Editing a nanobody against a chagasin domain protein

The target is a proteinase inhibitor I42 chagasin domain-containing protein from Methanosarcinaceae, possibly a single domain of it. The site lies mostly on beta strands, which offer backbone hydrogen bonds as well as hydrophobic and charged side chains.

Target sequence: MIKKPFTIQFPENPVSGFSWDIATSNGLQIMRDRFVPEDEEQTGSGGYRIWDIRVTSQGSQKITGTYRRGNQIASCFEINIDAE

Starting nanobody: EVQLVESGGGLVQPGRSLTLSCAASGFTFSDYNSGWYRQAPGKQRELVAAIFGGITMYADSVKGRFTISRDNAKNSIYLQMNSLRPEDTALYYCAARDHDKDKMYWGQGTQVTVSS

The predicted pose of the binder on its target:
């Protein structure tokens, strides 16, 4: 039986040239990866990068992300997940 | 009408605790990926904690200090923040994701300031 995926999101402004690169531990599977603008009528306003992620193994899992443009890193995140 | 109302923010000294609350109307938290995000001045809004089904999530910077919980009878989520540090200073937002509409609902935010 397939469990429903969970979702995380982070701000992203594609016009700036920065984007999120993420990695997951082995017990997670990325199901969707998309950009959703905050205001669809206002070009260049930015929005959110959104991932739907399924847990494929119980226990502790991790997601890491880097917001970068080439060699420039503007932000990072690390999320710890406990899954039953 | 969907509404999220945060409360519990304030000015506290380092090492102290706060509990944030978020009450929802117009939808049921148990059906949604729900959580807390924060934004400090000059930084991007970031996930702090979230809860959905049998899954809890924490930013590494708060793991072991913060605890998210949900009370379905009150249609509310909570963030227990212990051992607060100056770097936890931010505007904290309650949020819930509507998967069907691919849309995030946000509260207006509650300010947490950790300072001597």
């Amino acid at each position: 039986m397939i469990k429903k995926p969970f979702t995380i999101q982070f701000p992203e402004n594609p016009v700036s040239g920065f984007s999120w690169d993420i990695a997951t531990s082995n017990g997670l599977q990325i199901m969707r990866d998309r950009f959703v603008p905050e205001d669809e009528e206002q070009t260049g306003s930015g929005g959110y990068r959104i991932w739907d992620i399924r847990v494929t193994s119980q226990g502790s899992q991790k997601i890491t992300g880097t917001y970068r443009r080439g060699n420039q890193i503007a932000s990072c995140f690390e999320i710890n997940i406990d899954a039953e | 009408e969907v509404q999220l109302v945060e409360s519990g923010g304030g000015l506290v000294q380092p090492g102290r605790s706060l509990t944030l609350s978020c009450a929802a109307s117009g939808f049921t938290f148990s059906d949604y990926n729900s959580g807390w995000y924060r934004q400090a001045p000059g930084k991007q809004r970031e996930l702090v904690a979230a809860i959905f089904g049998g899954i809890t999530m924490y930013a590494d910077s708060v793991k072991g200090r913060f605890t998210i919980s949900r009370d379905n009878a009150k249609n509310s989520i909570y963030l227990q923040m212990n051992s607060l540090r100056p770097e936890d200073t931010a505007l904290y937002y309650c949020a819930a994701r509507d998967h069907d509409k691919d849309k995030m609902y946000w509260g207006q935010g509650t300010q947490v300031t950790v300072s001597s």

Every structure and change in binding here is computed from a predicted interface, not measured. Numbering runs sequentially along each chain, without an antibody scheme. Each trial edits the best binder so far, which we call the baseline.

We begin in CDR2 with I to F at position 55 and Y to T at position 58. The binder's I55 rests on target F6 and V55, while its Y58 makes a backbone hydrogen bond with target N80. Suppose both edits were present. Would predicted binding be poorer? Yes, far poorer, and we keep the baseline. No reliable pose emerges, so contacts cannot tell us why or which edit is responsible.

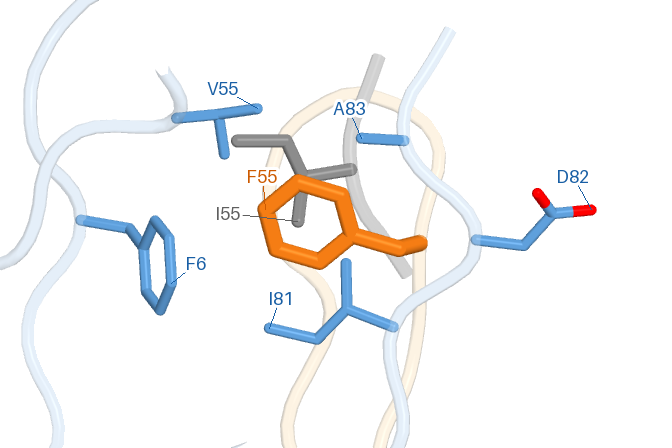
I to F at position 55 beside target F6, V55 and I81, with the old side chain gray, the new one orange and target residues blue. The close-ups each come from a single predicted structure, whose polar contacts are dashed; a bond that most other predictions lack is treated as absent in the text.

Now take R to F at position 97 and M to H at position 104, in CDR3. The arginine touches target T7 and I50 and hydrogen bonds to Q9, but sits near the target's likewise positive R34. The methionine lies against target Q9. Is a colleague right to expect weaker binding? No, predicted binding is comparable, and the baseline stays. The phenylalanine keeps the packing, the histidine bonds to target Q9, and binder I55 reaches target I2. Removing a charge repulsion brings no evident net gain.

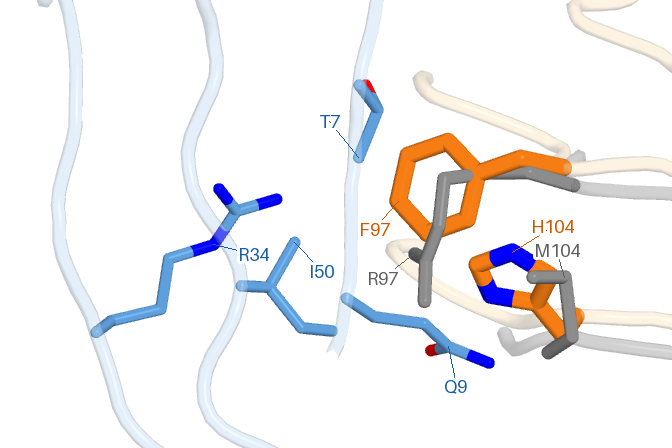
R to F at position 97 and M to H at position 104, with target T7, Q9, R34 and I50.

Consider Y to G at position 58, where the backbone pairs with target N80. Does this variant show enhanced predicted affinity? No, it is comparable, and we leave it aside. Glycine makes the same backbone bond, which suggests that the tyrosine ring adds little. It also casts suspicion on position 55 in the first trial, though threonine at 58 is untested alone.

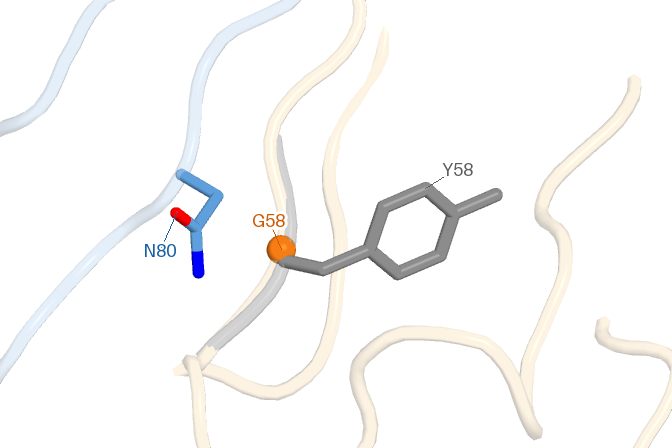
Y to G at position 58, with target N80.

Suppose we combine G to I at position 54 with Y to S at position 58. The old residues bond through their backbones to target E84 and N80, respectively. Would this be a poorer binder? Yes, it is predicted to be. The serine keeps its bond, but the isoleucine loses the one to E84 and instead leans on target I2 and E84. Binder I55 also meets I2. The added packing may not repay the lost backbone pairing.

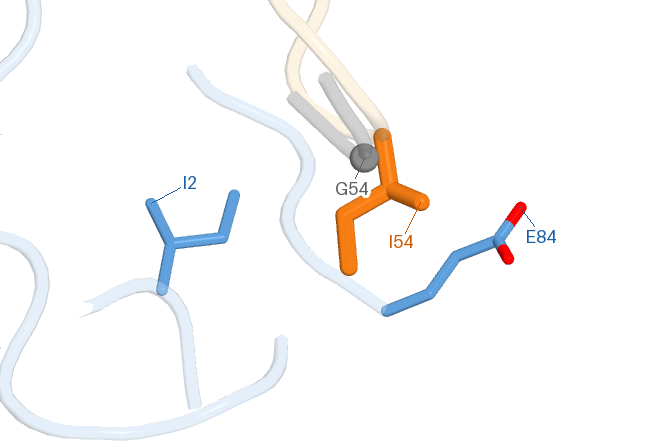
G to I at position 54, with target I2 and E84.

Next comes D to H at position 102, where the CDR3 aspartate forms a salt bridge with target R34. My colleague expects poorer binding; do you agree? The prediction does. Histidine only grazes target R32 and R34, and it probably suits these arginines less because it lacks a negative charge.

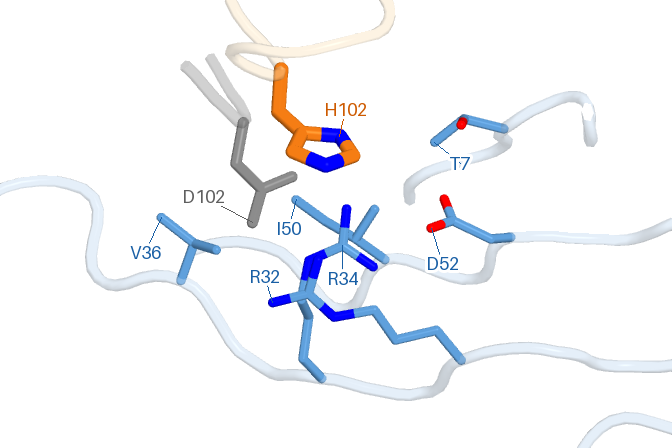
D to H at position 102, with target R32, R34 and V36.

Try M to F at position 57, a CDR2 residue nestled against target F6, I79 and I81. Is modelled affinity enhanced? No, it is greatly diminished. There is no dependable pose to inspect, but a rigid ring may not fit where flexible methionine does, even though both are hydrophobic.

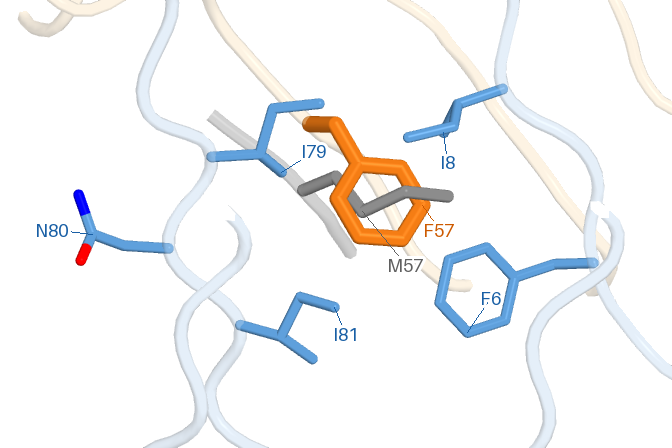
M to F at position 57, with target F6, I79 and I81.

Suppose we make H to Y at position 99 and D to A at position 102. The CDR3 histidine brushes target P5, T7 and D52, and the aspartate pairs with target R34. Would predicted binding suffer? Yes, it would. Tyrosine settles against target K4 and P5, while alanine cannot form the salt bridge. That loss plausibly outweighs the new contacts.

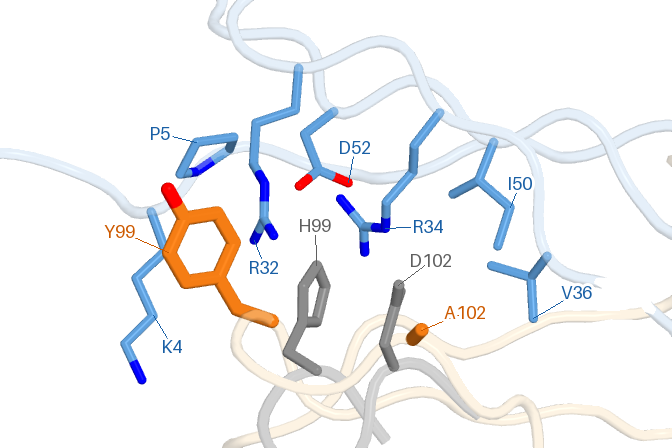
H to Y at position 99 and D to A at position 102, with target K4, P5 and R34.

Take F to I at position 52 with H to Q at position 99. The CDR2 phenylalanine lies on target F6, and the histidine makes only glancing contacts. Is it true, as a colleague thinks, that this variant binds more poorly? Yes, according to the prediction. Glutamine hydrogen bonds to target T7 and the backbone of P5, but isoleucine scarcely reaches F6. The lost aromatic contact may matter more than the new bonds.

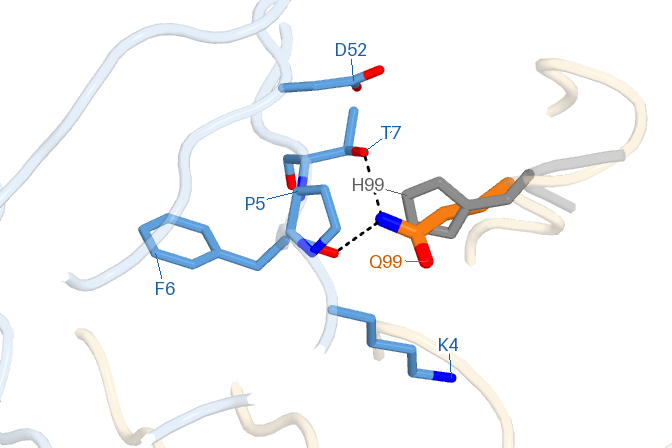
H to Q at position 99, with target P5, T7 and D52.

What about F to V at position 52 with G to Y at position 54, replacing the ring on target F6 and the backbone partner of target E84? Does predicted affinity rise? No, it falls. Valine still touches F6, and tyrosine rests on E84 without the backbone bond. Both replacements for glycine lose that bond, perhaps because it needs a conformation that glycine adopts easily, though neither is tested alone.

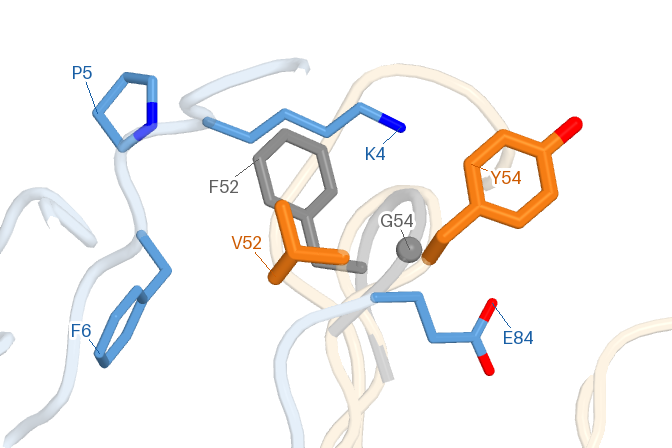
F to V at position 52 and G to Y at position 54, with target F6 and E84.

Suppose N to L at position 33 accompanies D to A at position 102. The CDR1 asparagine bonds to the backbone of target T7, and the aspartate bridges to target R34. Would we have a poorer binder? Yes, the computed binding is weaker. Leucine packs against target T7, alanine meets target V36, and binder R97 gains a bond to T7. Both original polar links are gone, however, and either loss could contribute.

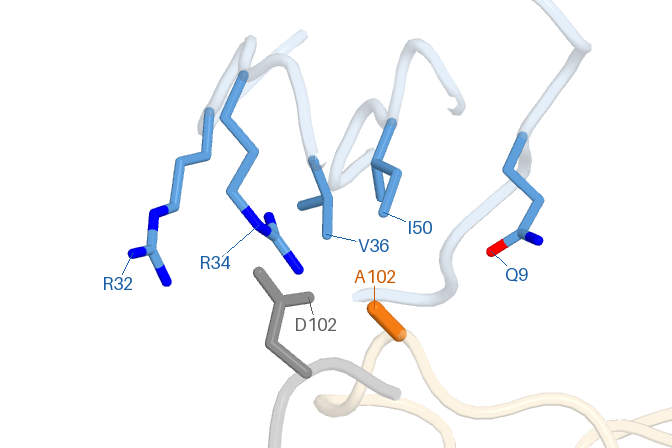
D to A at position 102, with target R34, V36 and I50.

Now try H to L at position 99, where histidine skims target P5, T7 and D52. Would you side with a colleague who expects a loss? Predicted binding is in fact comparable, so the starting design remains our baseline. Leucine hardly touches target P5 and T7, suggesting that neither side chain contributes much in this pose.

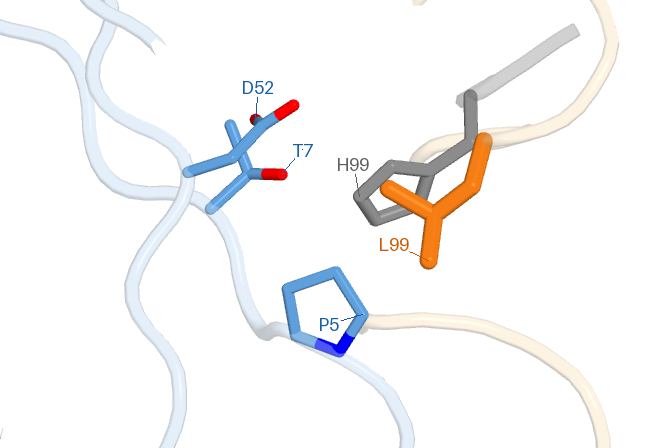
H to L at position 99, with target P5, T7 and D52.

Consider R to W at position 97, replacing the arginine that contacts target T7, Q9 and I50 near R34. Is predicted affinity enhanced? No, it is about the same, and the edit is not kept. Tryptophan covers target T7 and I50 and bonds to T7, while binder I55 reaches target I2. These gains and the relief from repulsion may simply offset the lost bond to Q9.

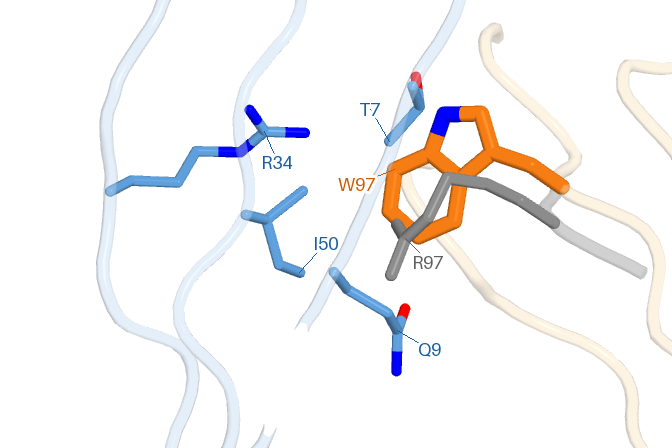
R to W at position 97, with target T7, Q9, R34 and I50.

Suppose we make A to N at position 59, where the CDR2 alanine barely reaches target E78, I79 and N80. Would this be a poorer binder? No, it is predicted to be a better one, and it becomes the baseline. Asparagine packs against target I79, so the larger side chain probably fills space that alanine leaves open.

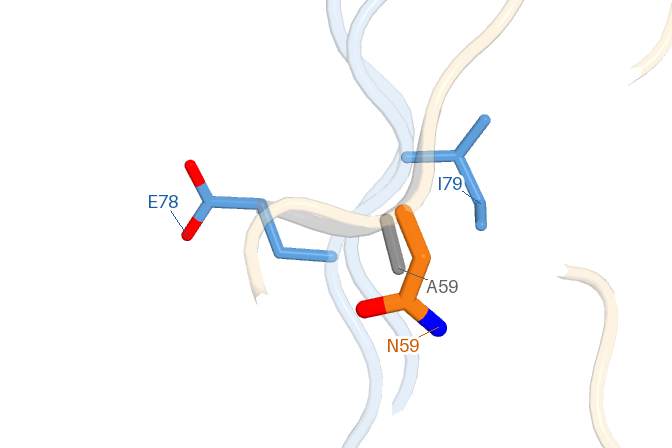
A to N at position 59, with target E78 and I79.

On this baseline we revisit M to F at position 57, where methionine contacts target F6, I79 and I81. Is my colleague right to expect weaker binding? Yes, the predicted loss is again large, and no trustworthy pose results. The nearby asparagine apparently does nothing to accommodate the ring.

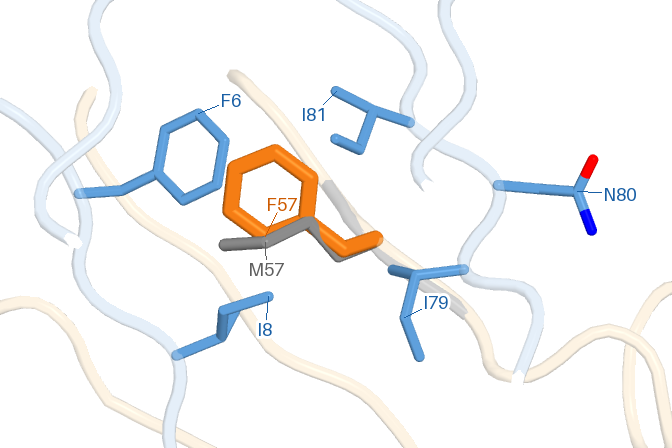
M to F at position 57, laid onto the earlier design's pose, with target F6, I79 and I81.

Now pair N to Q at position 33 with R to F at position 97. The asparagine bonds to the backbone of target T7, and the arginine contacts target T7, Q9 and I50 close to R34. Does the variant show enhanced predicted affinity? Yes, and both edits join the baseline. Glutamine keeps the backbone bond and adds another hydrogen bond and packing with T7. Phenylalanine covers T7 and I50 without repelling R34, and binder Y37 gains a bond to Q9. Glutamine's longer reach may complement the uncharged ring, but neither edit is tested alone.

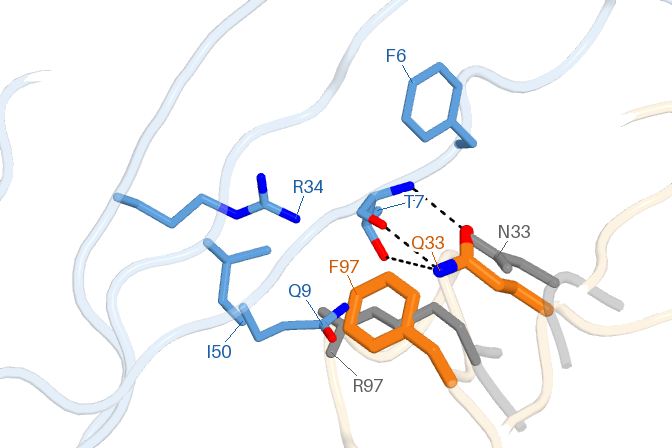
N to Q at position 33 and R to F at position 97, with target T7, Q9, R34 and I50.

Suppose D to A at position 102 comes by itself, replacing the partner of target R34. Would modelled binding be poorer? Yes, so the aspartate stays. Alanine scarcely touches R34, and binder Y37 loses its bond to target Q9. Every variant lacking this aspartate fares worse, which supports a role for the salt bridge.

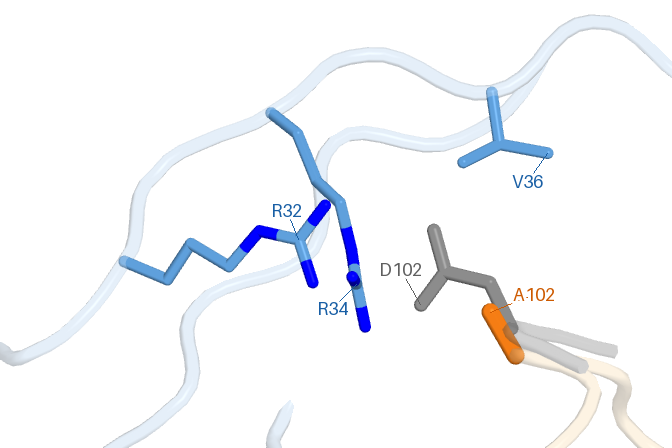
D to A at position 102, with target R32, R34 and V36.

Take I to K at position 55 with H to L at position 99. The isoleucine rests on target F6 and V55, and in this baseline the histidine bonds to target D52. A colleague expects poorer binding; what is your opinion? The prediction agrees, and neither edit is kept. Lysine retains the packing, leucine meets target K4 and P5, and new contacts elsewhere include a salt bridge from binder D102 to target R32. Placing a charge on a hydrophobic patch, losing the bond to D52, or both may outweigh these gains.

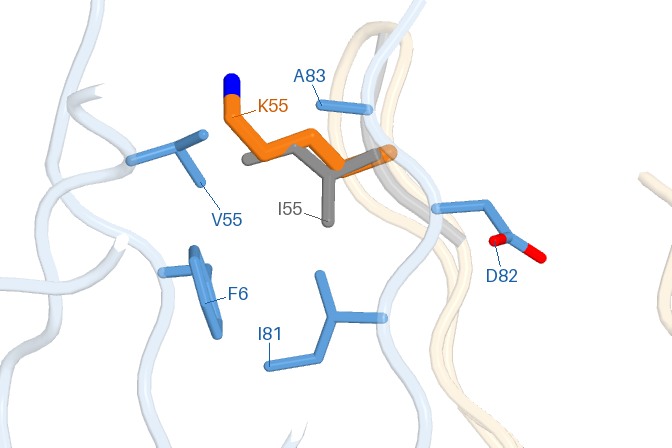
I to K at position 55, with target F6, V55 and I81.

The best design therefore carries N to Q at position 33, A to N at position 59 and R to F at position 97. It is predicted to bind far better than the start, with moderate confidence in the modelled interface.

Final nanobody: EVQLVESGGGLVQPGRSLTLSCAASGFTFSDYQSGWYRQAPGKQRELVAAIFGGITMYNDSVKGRFTISRDNAKNSIYLQMNSLRPEDTALYYCAAFDHDKDKMYWGQGTQVTVSS

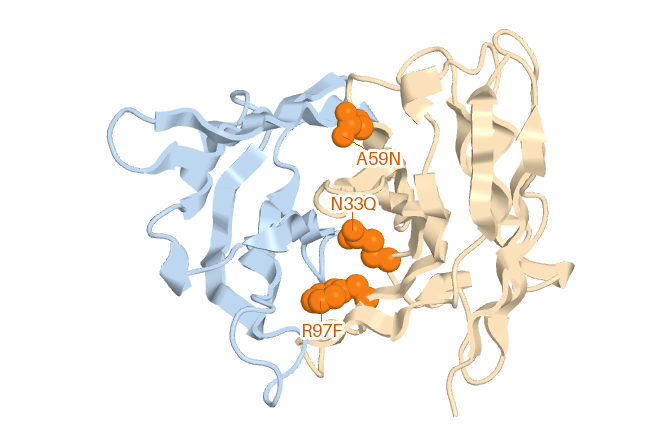
The whole final complex, with the target pale blue, the binder pale orange and the side chains that differ from the start as orange spheres.

So what does this target want? The predictions favor a binder whose backbone at positions 54, 56, 58 and 60 pairs with target E84, D82, N80 and E78, with glycine retained at 54 and little need for a side chain at 58. They favor hydrophobic F52, I55 and flexible M57 on the binder around target F6, and an asparagine at 59 that reaches target I79. Around target T7 they prefer glutamine at 33 together with phenylalanine at 97, and opposite target R34, a negative aspartate at 102.

Above all, the predictions argue against phenylalanine at 57, and they consistently penalize removing the charge at 102. Less certainly, because the edits come in pairs, they disfavor a ring or a charge at 55, a smaller side chain at 52 and a bulky one at 54. Extra contacts alone are not enough when they cost a backbone bond or the salt bridge.